Side-chain swaps in a minibinder against the endodeoxyribonuclease RusA

Target, crossover junction endodeoxyribonuclease RusA from Alphaproteobacteria: MKTIVMPFPPSSLSGHAKGHWRAKAAETRQWRDHAWMAALEAGARKARLGDGDIVLRVRFVPPNHRSDRTNFPNRMKPIFDGIADALKVNDRRFLPKYEFAESEKPGRVEITIGALA

Starting binder, 63 residues: MKPLKDMTPQELGRLVKRLKKNGSPEADRLFNDSIRELRGRLLKVSPDESSRRFKEMKAIVES

This is the structural model for those sequences.
Amino acid sequence: MKTIVMPFPPSSLSGHAKGHWRAKAAETRQWRDHAWMAALEAGARKARLGDGDIVLRVRFVPPNHRSDRTNFPNRMKPIFDGIADALKVNDRRFLPKYEFAESEKPGRVEITIGALA
Amino acid sequence: MKPLKDMTPQELGRLVKRLKKNGSPEADRLFNDSIRELRGRLLKVSPDESSRRFKEMKAIVES
Repeated sequence: MKTIVMPFPPSSLSGHAKGHWRAKAAETRQWRDHAWMAALEAGARKARLGDGDIVLRVRFVPPNHRSDRTNFPNRMKPIFDGIADALKVNDRRFLPKYEFAESEKPGRVEITIGALA
Repeated sequence: MKPLKDMTPQELGRLVKRLKKNGSPEADRLFNDSIRELRGRLLKVSPDESSRRFKEMKAIVES
């Protein structure tokens, strides 16, 4: 399975983000749907996952230096939900391992699925 | 076959469904390209319109 590539998730996806509830719900659905498509594009239909934990290597490539890195994982829930749906698994099986790269413009998040031994 | 960017969402959905059943490496590559095209289009519309179009496309892909 190829690496899943998504645009860098905005702070509005954080569970702590405040704002209009309807706009937040619509954005959350959009990111989940986008992640579903990105996972299929990467080959999720033919992934071989076994029965145990599914290791997700999550590499953050932020677009700038303005946000604290410790906040980035809080933005990932919609993306994980979309990936879980595409893989037809429960996201309880996900074991995310986070990496933090230097900023690049435009930013991205890279998700690689596989056993890390 | 006409370029993917010239296909309607309904045409792309039917293509994706057919390619899903083929299983050849060529069909898999075209499936992935078709999903990439659909994803790019959904980024260009409002979140509410994107959600509506996504539901239609997903139903075809999973049928």

The site centred on a target helix that exposed hydrophobic W36, M37 and L40 among polar Q30, D33, H34 and E41, followed by a loop carrying the basic pair R45 and K46. Helix 2 of the starting binder ran from that loop to target H34, helix 3 covered target W36, and helix 1 reached target R45. All structures and outcomes here were predicted, and none came from an experiment.

Design 1 made the swaps R36H and R39L. Computed against the running best, then the starting binder, the pair was negative for binding. Both helix 2 arginines had formed salt bridges with target E41, and R39 had also lain against target M37 and A38. The variant could not be placed reliably on the target. Loss of positive charge beside E41 was a likely cause, though neither swap was tested alone.

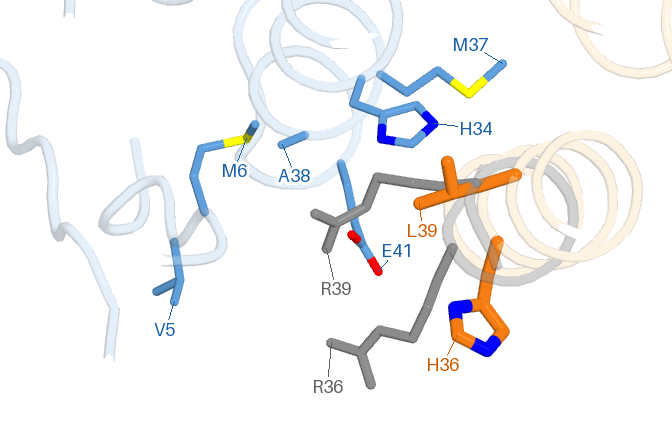
Binder swaps R36H and R39L near target M37, A38 and E41, with old side chains in gray, new ones in orange and target residues in blue. These views use one predicted model apiece and draw its polar contacts as dashes; a bond that most other predictions lack is treated as absent in the text.

Design 2 carried P47L and K58I. The predicted binding outcome, with the running best as the point of comparison, was a loss. In helix 3, P47 had rested on target A26 and Q30, and K58 on target W36. No dependable bound arrangement emerged, so contacts could not show which swap did the harm.

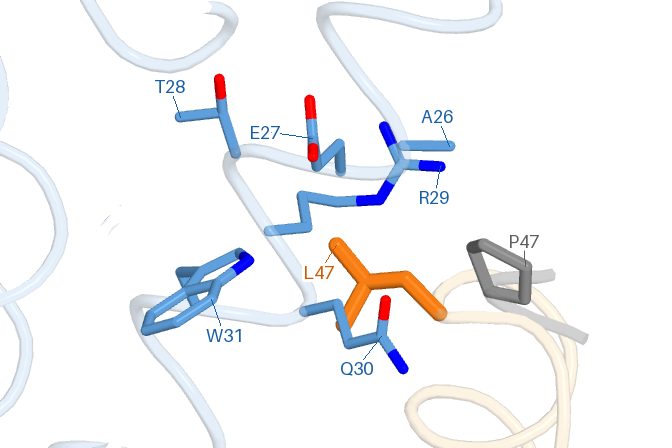
Binder swap P47L, overlaid on the earlier design's pose, near target A26, R29 and Q30.

Design 3, F31D, was annotated as a decline in predicted affinity from the running best. F31 in helix 2 had leaned on target R45, and with aspartate there the binder's position became uncertain. An acid might seem a natural partner for arginine, but the result suggested that a broad ring against the arginine side chain was worth more here than a short, oppositely charged group.

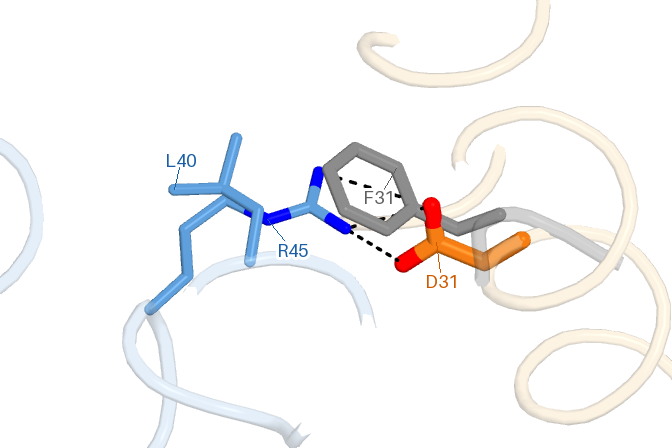
Binder swap F31D beside target L40 and R45.

Design 4, the binder with K20W, D28W, F31E and R39Y, was a weaker predicted hit than the running best. Binder K20 and F31 had contacted target R45, D28 had paired with target R45 and K46, and R39 with target E41. The variant found no trustworthy placement. Giving up charge pairs at both the loop and the helix probably hurt, but the individual effects could not be separated.

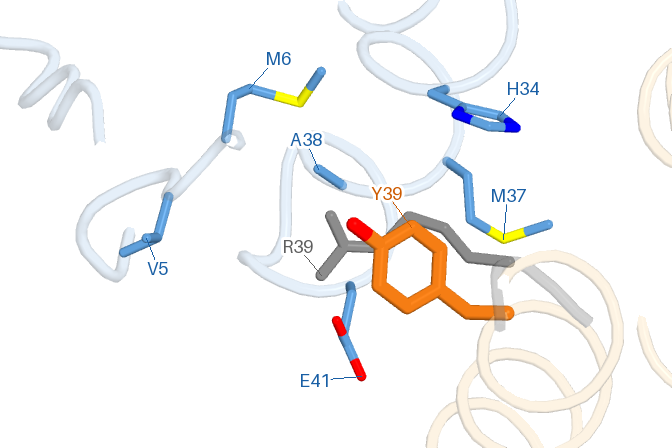
Binder swap R39Y near target H34, M37, A38 and E41.

Design 5 made the single swap D28E, which was computed as flat for binding against the running best. The longer helix 2 acid kept the salt bridges to target R45 and K46 and added some packing against K46. With the charge preserved, the extra reach apparently mattered little. The starting binder remained the running best.

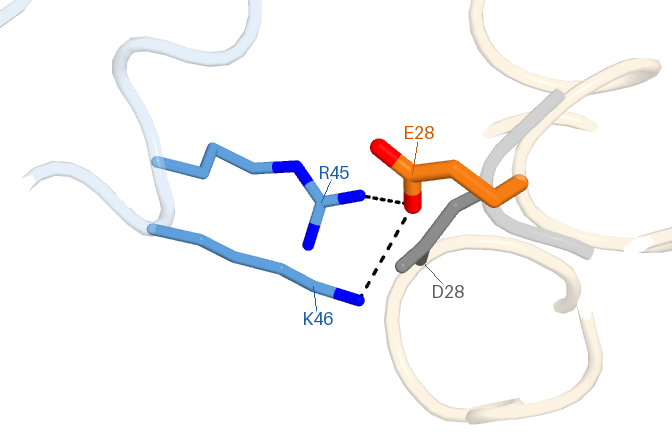
Binder swap D28E beside target R45 and K46.

Design 6 combined N32Q and P47S. Relative to the running best, the predicted binding outcome was a large gain. In helix 2, N32 had met only target E41, whereas Q32, longer by a methylene, also reached target G43. In helix 3, S47 gave up proline's packing against target A26 and Q30 and only grazed Q30. Binder K20 also gained a backbone hydrogen bond to target R45. A closer fit along the target loop may have explained the gain, but neither swap could take sole credit. Both were carried forward.

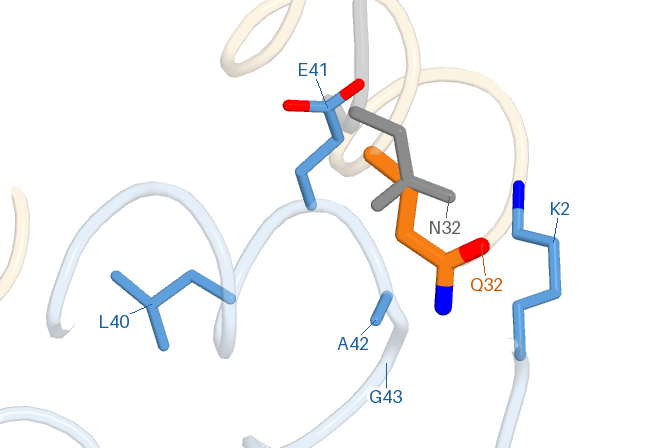
Binder swap N32Q near target K2, E41 and G43.

Design 7, L19Y, showed a steep decline in predicted affinity from the running best. L19 in helix 1 had made no lasting contact with the target. The tyrosine merely brushed target R45, while binder Q32 lost its contact with target G43. The larger ring may have disturbed how the binder's own helices sat together.

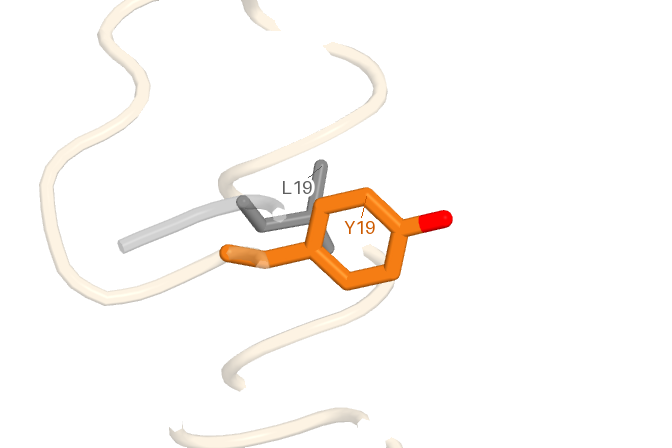
Binder swap L19Y, with no target residue near enough to be drawn.

Design 8, the binder with I35Y and K58L, was a far weaker predicted hit than the running best. I35 in helix 2 had nestled among target M37, L40 and E41, and K58 had lain along target W36. The variant had no reliable docked position. A bulky, hydroxyl-bearing ring plausibly crowded the space that isoleucine had filled, although K58L may have contributed.

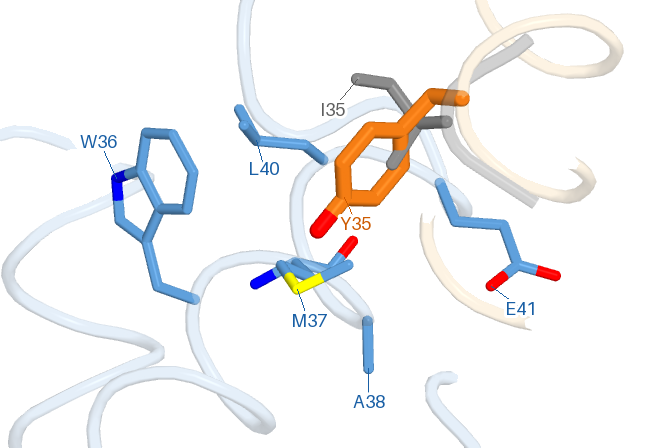
Binder swap I35Y, overlaid on the earlier design's pose, near target M37, L40 and E41.

Design 9 brought together Q32N, S51A, M57F and A59S. Computed against the running best, the set was negative for binding. The shorter N32 lost target G43 and only skimmed target L40 and E41. In helix 3, F57 met target W36 in place of M37, A51 grazed target R29, and S59 stayed clear. Binder K58 and E62 gained salt bridges to target D85 and K88 respectively, but D28 lost its packing against target K46, and R39 lost a hydrogen bond to the backbone of target V5. The new charge pairs seemingly did not offset a loosened helix 2.

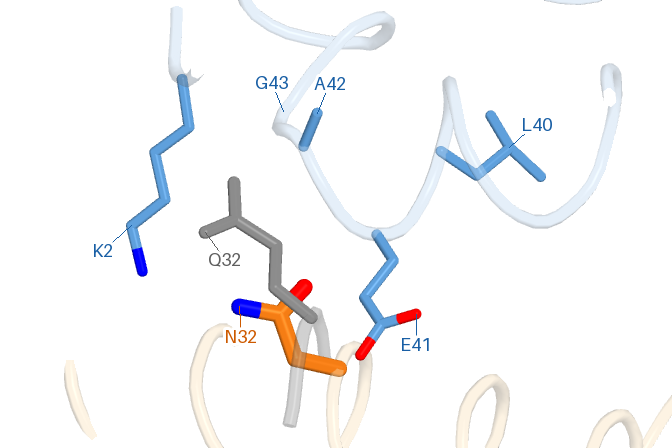
Binder swap Q32N near target L40, E41 and G43.

Design 10 paired F54Q with M57W. The predicted binding outcome, set beside the running best, was a wash. F54 had covered target D33, W36 and M37, while Q54 lay against D33 and H34 and hydrogen-bonded to the H34 backbone. W57 left target M37 and only brushed W36. Binder R39 replaced L43 against target H34, adding a hydrogen bond, and K58 paired with target D33. Polar contacts appeared to compensate for lost hydrophobic ones. Neither swap was kept.

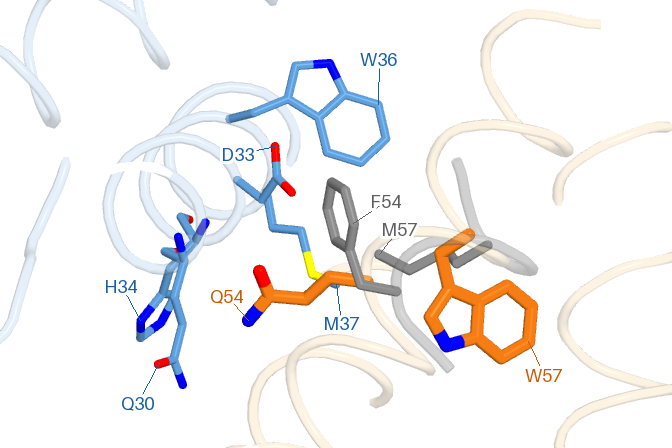
Binder swaps F54Q and M57W near target D33, H34, W36 and M37.

Design 11 carried N22D, G23Q, M57I and K58F, and its predicted affinity declined sharply from the running best. D22 in helix 1 made a backbone hydrogen bond to target R45, while Q23 in the adjoining loop lost glycine's faint contact with target K46. I57 came away from target M37, and F58 stayed on W36. Binder L19 gained a backbone hydrogen bond to target R45, and F31 and Q32 engaged target L40, but Q32 lost G43. The losses at M37 and G43 may have outweighed the additions, though no single swap could be blamed.

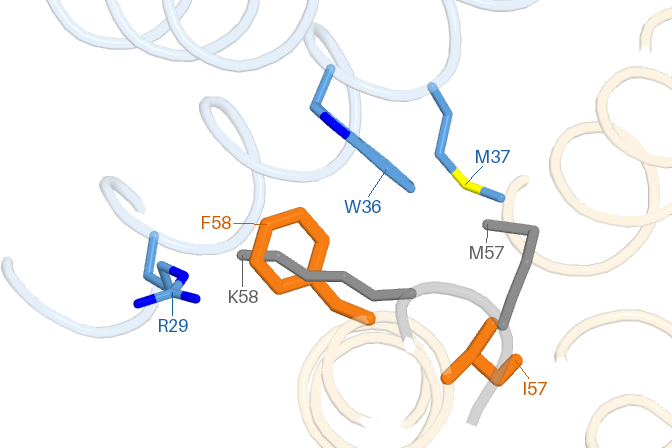
Binder swaps M57I and K58F near target R29, W36 and M37.

Design 12, the binder with Q32M, R39Q, L43Y and S50N, was predicted to be a much weaker hit than the running best. Q32 had contacted target E41 and G43, and R39 had linked target V5, M37, A38 and E41. L43 and, faintly, S50 had met target H34. The variant could not be positioned with confidence. As in designs 1 and 4, removing R39 was a plausible cause, again confounded by the accompanying swaps.

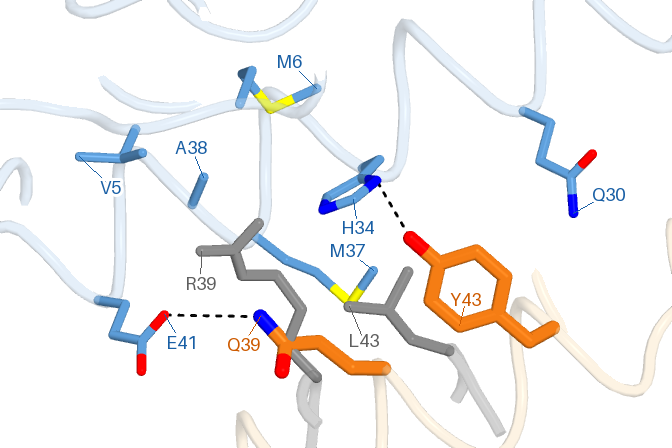
Binder swaps R39Q and L43Y near target V5, H34, M37 and E41.

Design 13 made the swap L19W, computed as strongly negative for binding against the running best. Tryptophan made glancing contact with target R45, where leucine had made none that lasted. Binder R39 and S47 gained hydrogen bonds to target H34 and Q30 respectively, but F54 came off target W36. Together with L19Y, this suggested that a large aromatic here shifted the binder's fit while offering the target little.

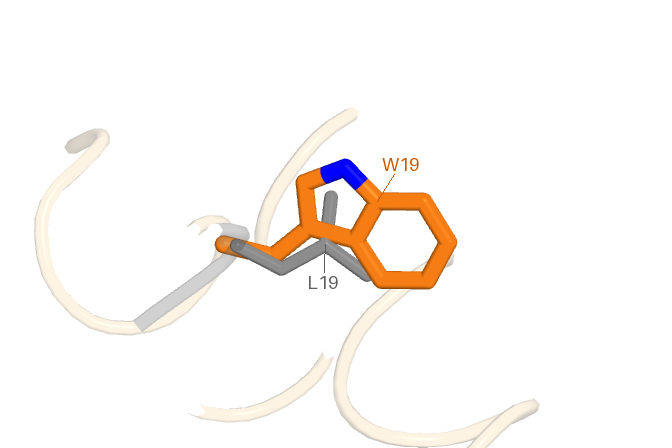
Binder swap L19W, with no target residue within drawing distance.

Design 14 made the swap S50F. Compared with the running best, the predicted binding outcome was a gain. S50 in helix 3 had lightly touched target H34, and F50 held no consistent target contact in this model, so the contacts did not explain the result. Phenylalanine generally suits a helix better than serine, which may have helped. F50 was carried forward.

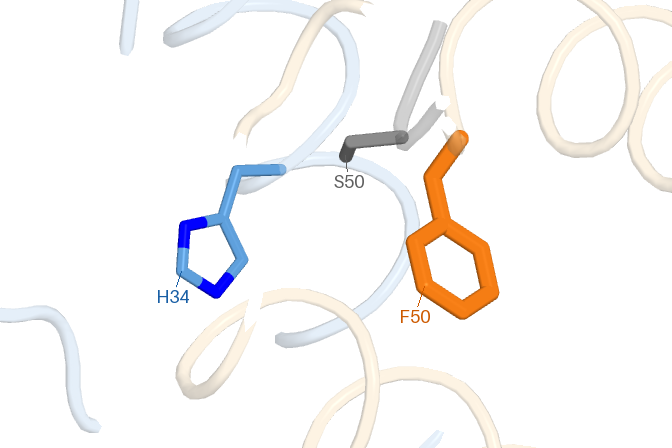
Binder swap S50F beside target H34.

Design 15, E62D, showed no real departure in predicted affinity from the running best. At the end of helix 3, both acids only grazed target W36, which probably left little for side-chain length to change. E62 was retained.

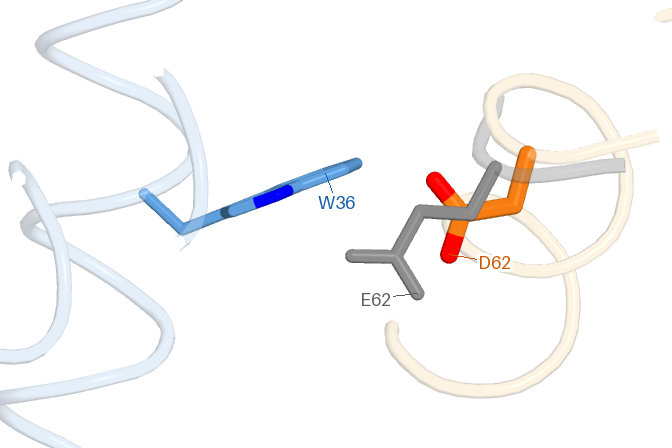
Binder swap E62D beside target W36.

Design 16, the binder with V16I, D28E, M57L and K58R, was a far stronger predicted hit than the running best. M57 had by then only brushed target W36, whereas L57 sat against both W36 and M37. E28 kept the salt bridge to target R45 and the packing against K46, but lost the K46 salt bridge. R58, like the lysine, lay on target W36 near the like charge of target R29. Position 16 in helix 1 stayed off the target, and binder Q32 gained a hydrogen bond to target K2. Leucine's fit was an attractive explanation, especially as D28E alone had been neutral on the starting binder, but it was not isolated. All four swaps were kept.

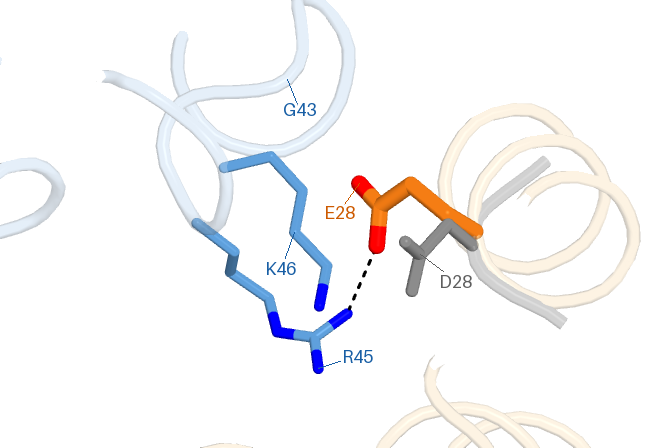
Binder swap D28E near target G43, R45 and K46.

Design 16 was the best overall, with a confidently modelled interface and far better predicted binding than the start. It carried V16I, D28E, N32Q, P47S, S50F, M57L and K58R. In this model, binder S47 hydrogen-bonded to target Q30 and F50 lay across target Q30, D33 and H34, a possible late clue to the value of S50F.

Final binder: MKPLKDMTPQELGRLIKRLKKNGSPEAERLFQDSIRELRGRLLKVSSDEFSRRFKELRAIVES

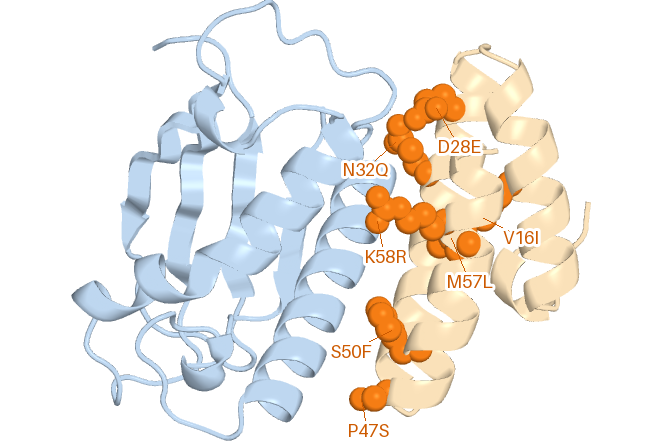
The whole final complex, with the target in pale blue, the binder in pale orange and side chains that differ from the start as orange spheres.

Taken together, the predictions favored hydrophobic cover over target W36, M37 and L40, supplied by binder I35, L42, F54, L57 and V61, with L43 and an aromatic F50 against target H34. There was some latitude, since glutamine at 54 was tolerated alongside tryptophan at 57. Around that patch they favored arginines at binder 36 and 39 facing target E41, an acid at 28 facing the basic loop, and phenylalanine at 31 against target R45. The best designs also had glutamine at 32, long enough to reach target G43, serine at 47, and a long basic side chain at 58 along target W36.

The predictions disfavored large aromatics at binder 19 and aspartate at 31, each shown by a single swap. On the less direct evidence of combined swaps, they also disfavored replacing R39, putting tyrosine at 35, shortening Q32, or making position 58 purely hydrophobic.